A proline at the very end of the chain marks one edge of the site on this target, an NlpC/P60 domain-containing protein from Oscillospiraceae. The rest of the site is a largely nonpolar surface bordered by loops that carry an arginine and an aspartate.

Target sequence: MGRLTAQGLYNICTPVTADQAKPGDLVFFVGTYDTPGVSHVGLYVGNSVMLHCGDPISYTNLNSSYWQQHFYCYGRLP

Starting minibinder, 85 residues: QEITIRESSDRSVVVFRNEDGNHLLVLFRIRRDDSTTVNIRILEKDSDGELREVGEFNADEEVDRDEPVTFVIRRENGRYRARIQ

Predicted structure:
């Protein structure tokens, strides 16, 4: 359970549907840069908000068009 | 007690289980421009699913721009403190 890429974190999580997501779940994105698979991960804190490593580390609304465009799924850590 | 993280990337989320069996979620961002800026947020998710912020570190550091950065995270008095090594 050491250090993992965003894709690696996705691979160990159990998928969670949006209506079952809760604070502490991870949220995964694709296409935020040119790479195959998961390109970005955030920490869901509830109310359609994530804490993520933006510039700066910040709380961000998941309903924005950019994050909706790149949204892949939620995941729950084992 | 001490978690050591060596990072070549500028940003990531790192997950551990702490001594209590809870998830410890470490978000970090390193900006490598004219001077290096390091930001770390540390959150703990307990067995009930409750999430709380348990540490924060923000600093301008003189680090080699071409080398990985090593963070050390230590549990102290129920909180977590981070430093650059």
């Amino acid at each position: 359970m050491g250090r993992l890429t965003a894709q690696g974190l996705y691979n160990i999580c159990t998928p969670v549907t949006a209506d079952q997501a809760k604070p502490g779940d991870l949220v995964f994105f694709v296409g935020t840069y040119d790479t195959p698979g998961v390109s970005h991960v955030g920490l869901y804190v509830g109310n359609s908000v994530m804490l993520h490593c933006g510039d700066p580390i910040s709380y961000t609304n998941l309903n924005s068009s950019y994050w909706q465009q790149h949204f892949y799924c939620y995941g729950r850590l084992p | 007690q001490e978690i050591t993280i060596r990072e070549s990337s500028d940003r990531s989320v790192v997950v551990f289980r702490n001594e209590d069996g809870n998830h410890l979620l470490v978000l970090f961002r390193i900006r490598r421009d004219d001077s290096t800026t390091v930001n770390i947020r540390i959150l703990e998710k307990d067995s009930d699913g409750e999430l709380r912020e348990v540490g924060e570190f923000n600093a301008d550091e003189e680090v080699d721009r071409d080398e990985p950065v090593t963070f050390v995270i230590r549990r102290e008095n129920g909180r977590y403190r981070a430093r650059i090594q």

All structures and binding outcomes here come from computation, and none has been measured. Each variant is made from, and compared with, the parent sequence, meaning the best design so far.

The first variant is L25F, in binder strand 3, where Leu25 only grazes target Leu26, Leu43 and Leu77. The substitution is predicted to improve binding and enters the parent sequence. Phe25 rests against those leucines and target Gly24, and binder Leu51 gains target Val45, although contacts with target Leu9 lapse. The larger ring probably fills a nonpolar space that leucine leaves partly empty.

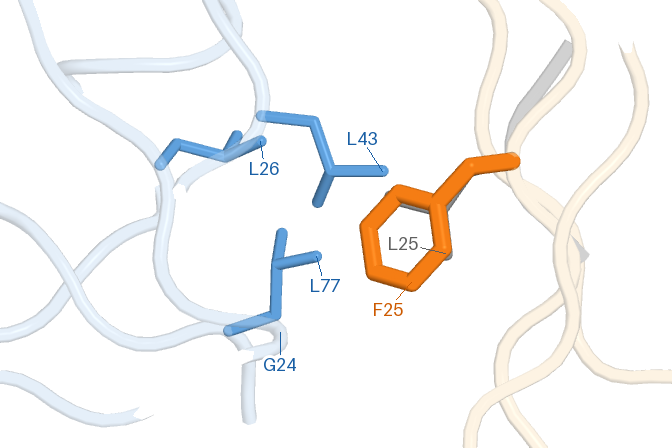
L25F, with the old side chain in gray, the new one in orange, and target Gly24, Leu26, Leu43 and Leu77 in blue. Only one of the repeated predictions is pictured each time, with dashes for its possible hydrogen bonds; some don't hold up in repeat predictions, and the text doesn't count them.

F25M/F28E replaces that ring, along with binder Phe28, which lightly brushes target Cys53 and Ile57. Predicted binding is much weaker. Met25 has no lasting contact with the target, and Glu28 lies near the like charge of target Asp55. Lost packing and electrostatic repulsion are both plausible causes, and this pair cannot separate them.

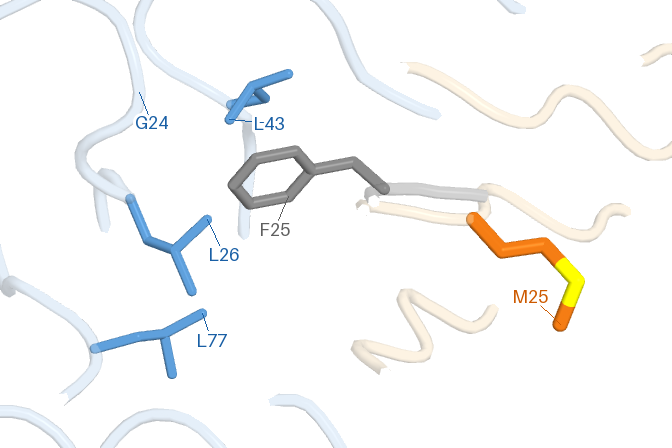
F25M beside target Gly24, Leu26, Leu43 and Leu77.

F16Y/F28Y adds a hydroxyl to binder Phe16, which has no stable target contact from strand 2, and to Phe28, at the fringe of target Cys53 and Ile57. The variant ranks better and becomes the parent sequence. Tyr28 lies against target Arg3 and hydrogen-bonds to it, while binder Glu7 loses its salt bridge to that arginine. Tyr16 just reaches target Met1. The Tyr28 interaction looks the likelier cause, but neither substitution is tested alone.

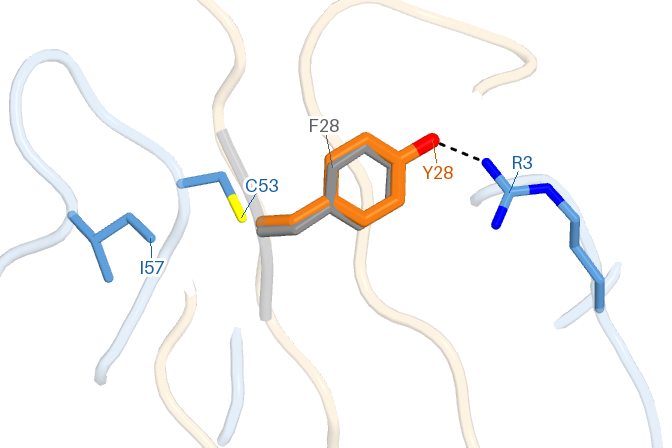
F28Y with target Arg3, Cys53 and Ile57.

H23L changes a strand 3 histidine that leans on target Leu77 and hydrogen-bonds to the backbone of the terminal proline, Pro78. Computed binding goes down sharply. Binder Leu23 keeps neither contact. A leucine side chain cannot form hydrogen bonds, so the loss suggests that the histidine helps anchor the end of the target chain.

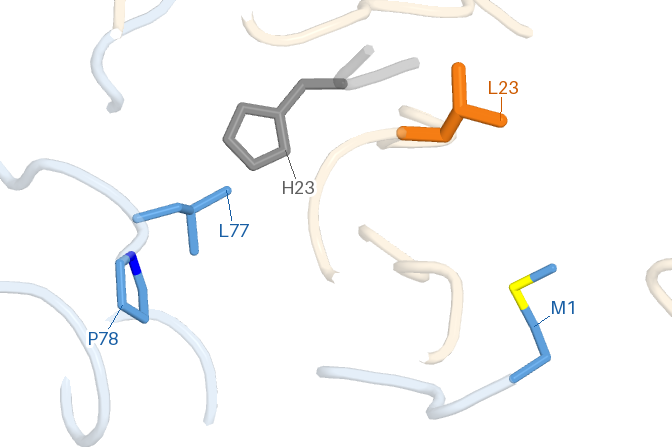
H23L near target Met1, Leu77 and Pro78.

In F25L/R41M, binder Phe25, seated among the target leucines, reverts to leucine, and methionine replaces strand 4 Arg41, which lies along target Leu51 and Ile57. The variant ranks far worse. Leu25 retains only target Leu43, and Met41 only target Leu51. The result fits the earlier preference for a ring at position 25, though Met41 may share the cost.

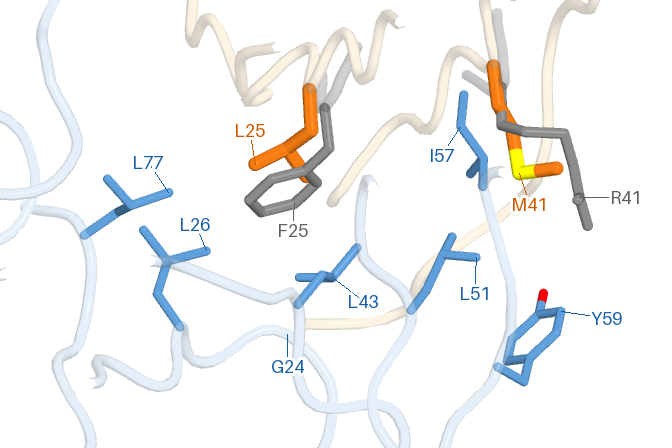
F25L/R41M among target Gly24, Leu26, Leu43, Leu51, Ile57 and Leu77.

V14W/G49L enlarges binder Val14, which contacts target Arg3 from strand 2, and Gly49, which skims target Pro23 from strand 5. The predicted effect is negative. Trp14 still meets Arg3, Leu49 finds no steady partner, and binder Val15 loses target Met1. The extra bulk reaches nothing new, but the contacts do not show which substitution is responsible.

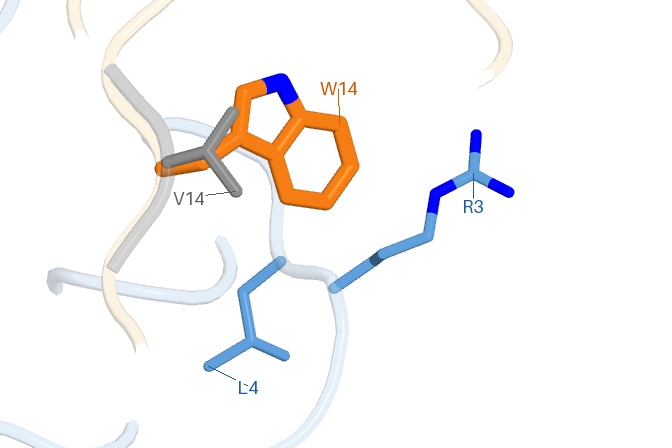
V14W next to target Arg3 and Leu4.

V14L makes a smaller change to the same binder valine beside target Arg3. Predicted binding is about the same, and the parent sequence stays. Leu14 hardly reaches the arginine and binder Val15 again loses target Met1, which suggests that neither contact contributes much.

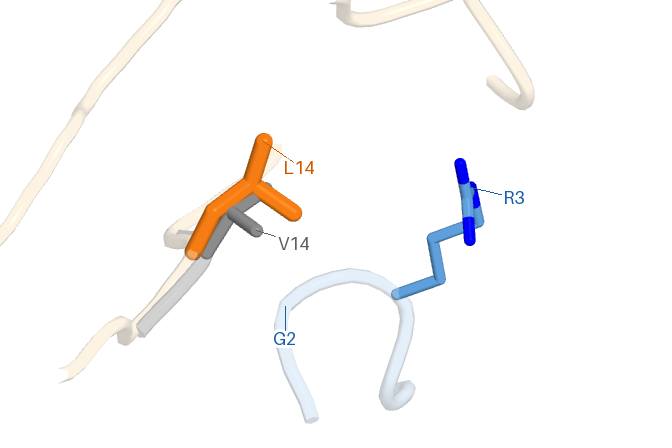
V14L with target Gly2 and Arg3.

D33A/R41I removes the charges of binder Asp33, a loop residue without a stable target contact, and Arg41, which lies on target Leu51 and Ile57. The variant ranks about level and is not kept. Ala33 remains off the target, while Ile41 holds Ile57 alone. At least in this pairing, position 41 seems not to need a positive charge.

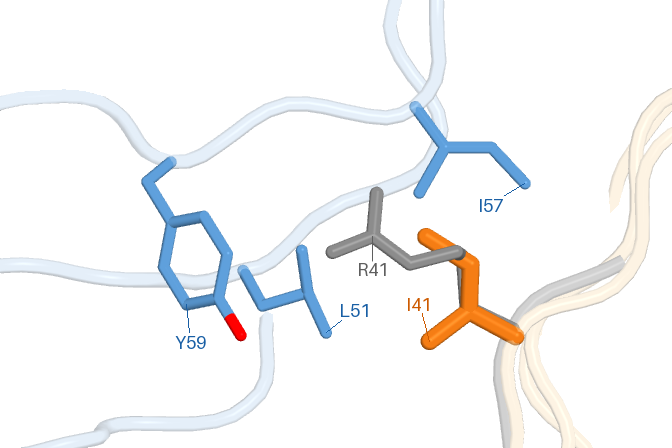
R41I alongside target Leu51, Ile57 and Tyr59.

L43I/E53L alters binder Leu43, which presses on target Leu43 and Leu51 from strand 4, and strand 5 Glu53, which grazes target Tyr59. The pair is predicted to impair binding. Ile43 keeps the same partners and Leu53 has none. Nearby, binder Leu27 loses target Ile57, and binder Leu51 loses target Leu43. Isoleucine branches closer to the backbone and may disturb the surrounding packing, although an effect of Leu53 cannot be excluded.

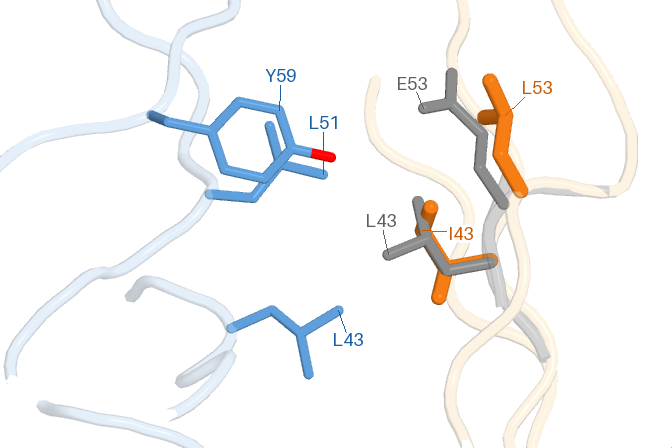
L43I/E53L with target Leu43, Leu51 and Tyr59.

V13I adds a carbon to a strand 2 valine that contacts target Val41. Computed binding hardly moves, so valine remains. Binder Ile13 keeps Val41 and also reaches target Gly42. There appears to be room for the longer side chain, but little to gain from it.

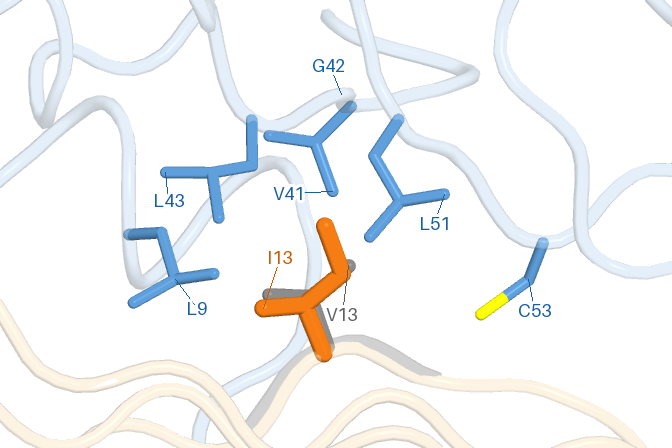
V13I among target Leu9, Val41, Gly42 and Cys53.

L43G/K45W strips the side chain from binder Leu43, the partner of target Leu43 and Leu51, and puts tryptophan in place of Lys45, on the margin of target Pro23 and Gly24. The predicted effect is strongly negative. Trp45 settles on Pro23 and Gly24, but Gly43 has no stable contact, and binder His23 loses its hydrogen bond to target Pro78. Glycine probably leaves a cavity and loosens the strand, though the bulky tryptophan could also shift the fit.

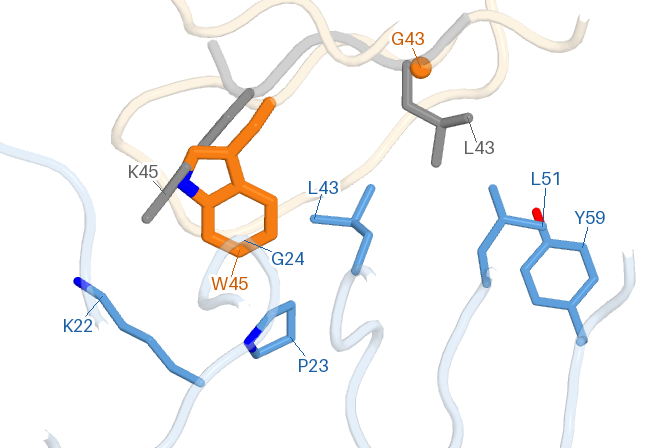
L43G/K45W with target Pro23, Gly24, Leu43 and Leu51.

N77G changes a binder loop asparagine that has no persistent contact with the target. The predicted effect is neutral, and the substitution is not carried forward. Gly77 also stays clear of the target, as expected for a position outside the interface.

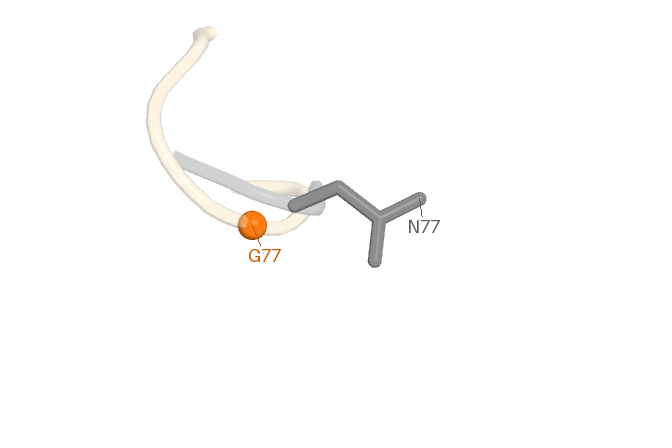
N77G, with no target residue close enough to be drawn.

R29L replaces a strand 3 arginine that forms a salt bridge with target Asp55, hydrogen-bonds to the Gly54 backbone and rests on Ile57. The variant ranks about the same, leaving the parent sequence in place. Leu29 lies against target Asp55, Pro56 and Ile57, and binder Arg11 picks up a hydrogen bond to Gly54. These contacts may offset the polar ones lost.

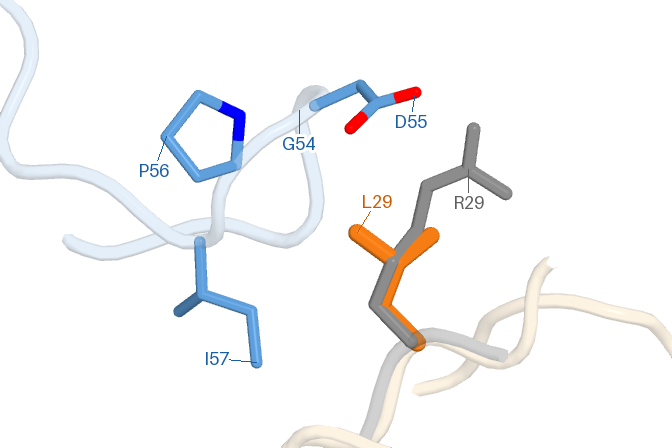
R29L beside target Gly54, Asp55, Pro56 and Ile57.

L51F puts a ring in strand 5, where binder Leu51 nestles against target Pro23, Gly24, Leu43 and Val45. Predicted binding is far weaker. Phe51 keeps only Pro23 and Val45. Elsewhere, binder Arg17 and His23 lose their hydrogen bonds to target Pro78, and His23 also leaves target Leu77. The ring may fit poorly enough to displace the binder from the end of the target chain.

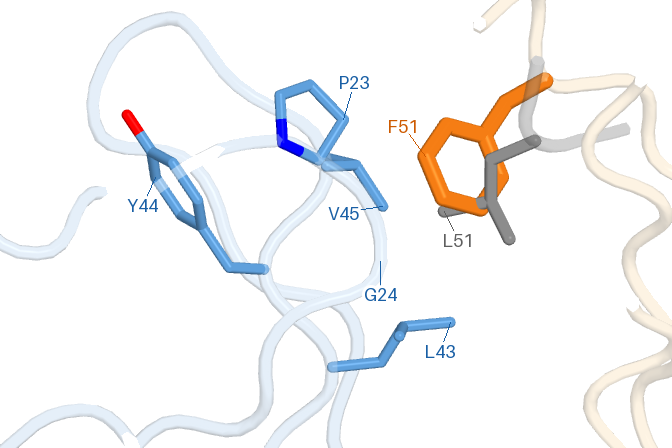
L51F against target Pro23, Gly24, Leu43, Tyr44 and Val45.

Y28L/L51Y changes that same binder leucine together with Tyr28, the hydrogen-bonding partner of target Arg3. Computed binding goes down. Tyr51 hydrogen-bonds to the backbone of target Gly24 and Asp25 and contacts target Leu43 and Tyr44, but Leu28 only brushes target Cys53, and binder His23 loses its bond to Pro78. Either substitution could be responsible, and the new hydrogen bonds apparently do not repay the losses.

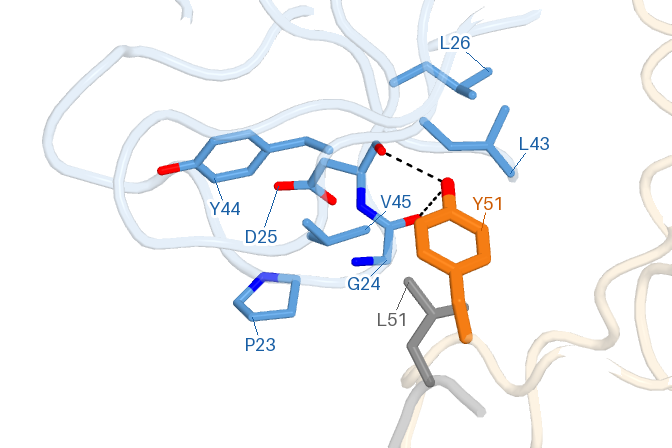
L51Y with target Gly24, Asp25, Leu43 and Tyr44.

L27E introduces a charge in strand 3, where binder Leu27 covers target Leu51, His52, Cys53 and Ile57. The substitution is predicted to impair binding severely. Glu27 keeps only target Leu51 and Cys53, and binder Val13 loses target Val41. The likely cost is stripping water from a carboxylate to set it on a mostly nonpolar surface.

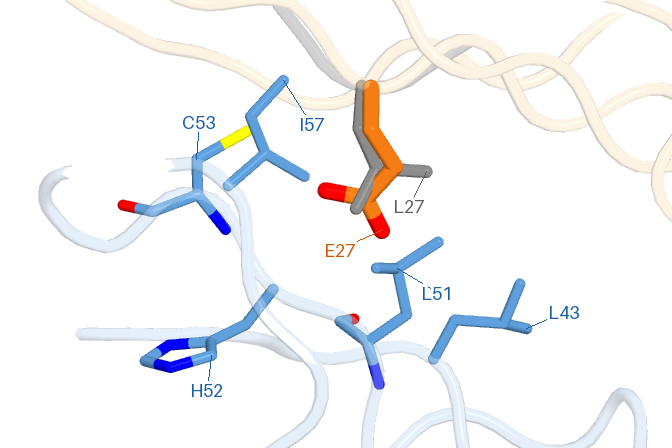
L27E among target Leu51, His52, Cys53 and Ile57.

E53K reverses the charge of binder Glu53, which makes only glancing contact with target Tyr59. Predicted binding is essentially unchanged, and glutamate stays. Lys53 has no regular target partner, while binder Ser9 and Ser12 gain hydrogen bonds to target Arg3. Position 53 seems too peripheral for the sign of its charge to matter.

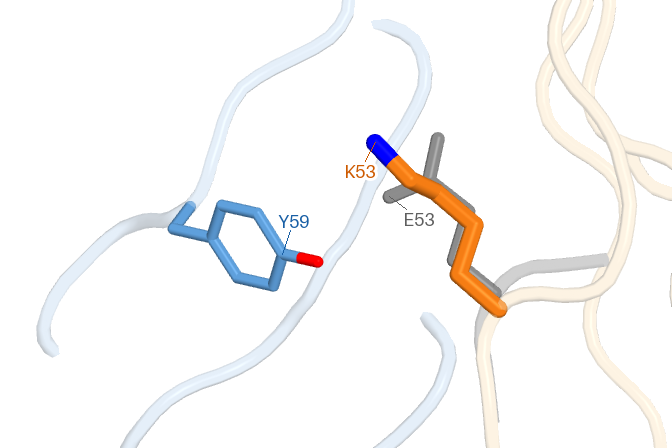
E53K near target Tyr59.

R29H puts histidine in place of the binder arginine that engages target Gly54, Asp55 and Ile57. The variant ranks roughly level with the parent sequence and is not adopted. His29 touches Asp55 and Ile57 without a salt bridge, and binder Arg11 again bonds to the Gly54 backbone. As with leucine, the salt bridge from this position appears dispensable.

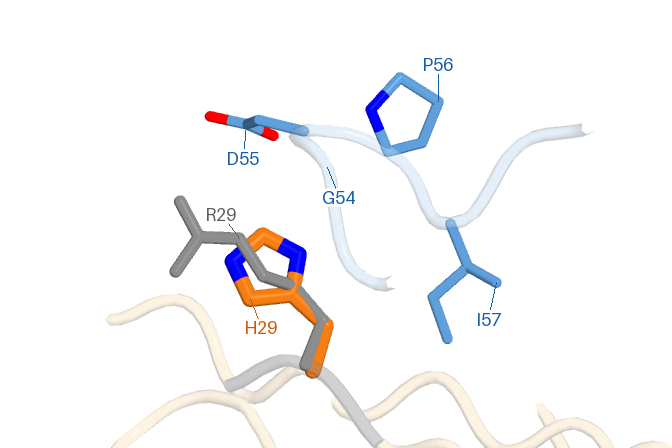
R29H beside target Gly54, Asp55, Pro56 and Ile57.

The best design overall is the third variant, which carries F16Y/L25F/F28Y relative to the starting minibinder. It ranks far better than the start, and its interface is predicted with confidence.

Final sequence: QEITIRESSDRSVVVYRNEDGNHLFVLYRIRRDDSTTVNIRILEKDSDGELREVGEFNADEEVDRDEPVTFVIRRENGRYRARIQ

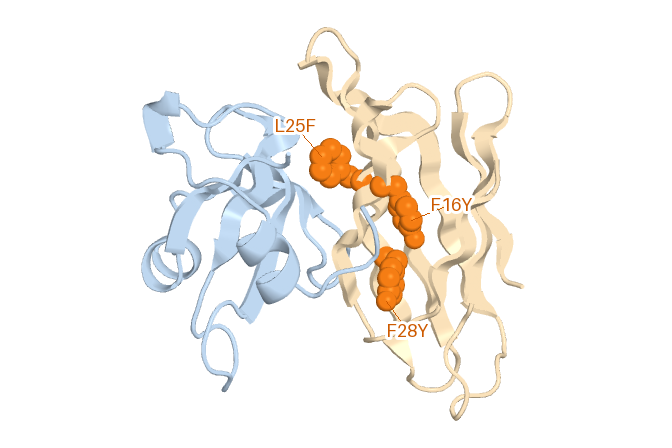
The whole final complex, with the target in pale blue, the binder in pale orange and the side chains that differ from the start as orange spheres.

The predictions favor a binder whose strands lay closely fitted nonpolar side chains on this target. Binder position 25 does best as phenylalanine, against target Leu26, Leu43 and Leu77. Leucine is preferred at binder position 27, over target Cys53 and Ile57, and at position 51, beside target Gly24 and Val45. It is also favored at binder position 43, on the evidence of paired substitutions. At the rim, the predictions favor His23 bonded to the backbone of target Pro78, and Tyr28 against target Arg3, although the benefit of Tyr28 is not separated from that of Tyr16.

Binder positions 13, 29 and 77 tolerate the substitutions tried, as do 14 with leucine and 53 with lysine, all without predicted gain. The changes to avoid are a negative charge at 27, a ring at 51, loss of the hydrogen-bonding side chain at 23, and probably smaller side chains at 25 or 43 and an acidic one near target Asp55.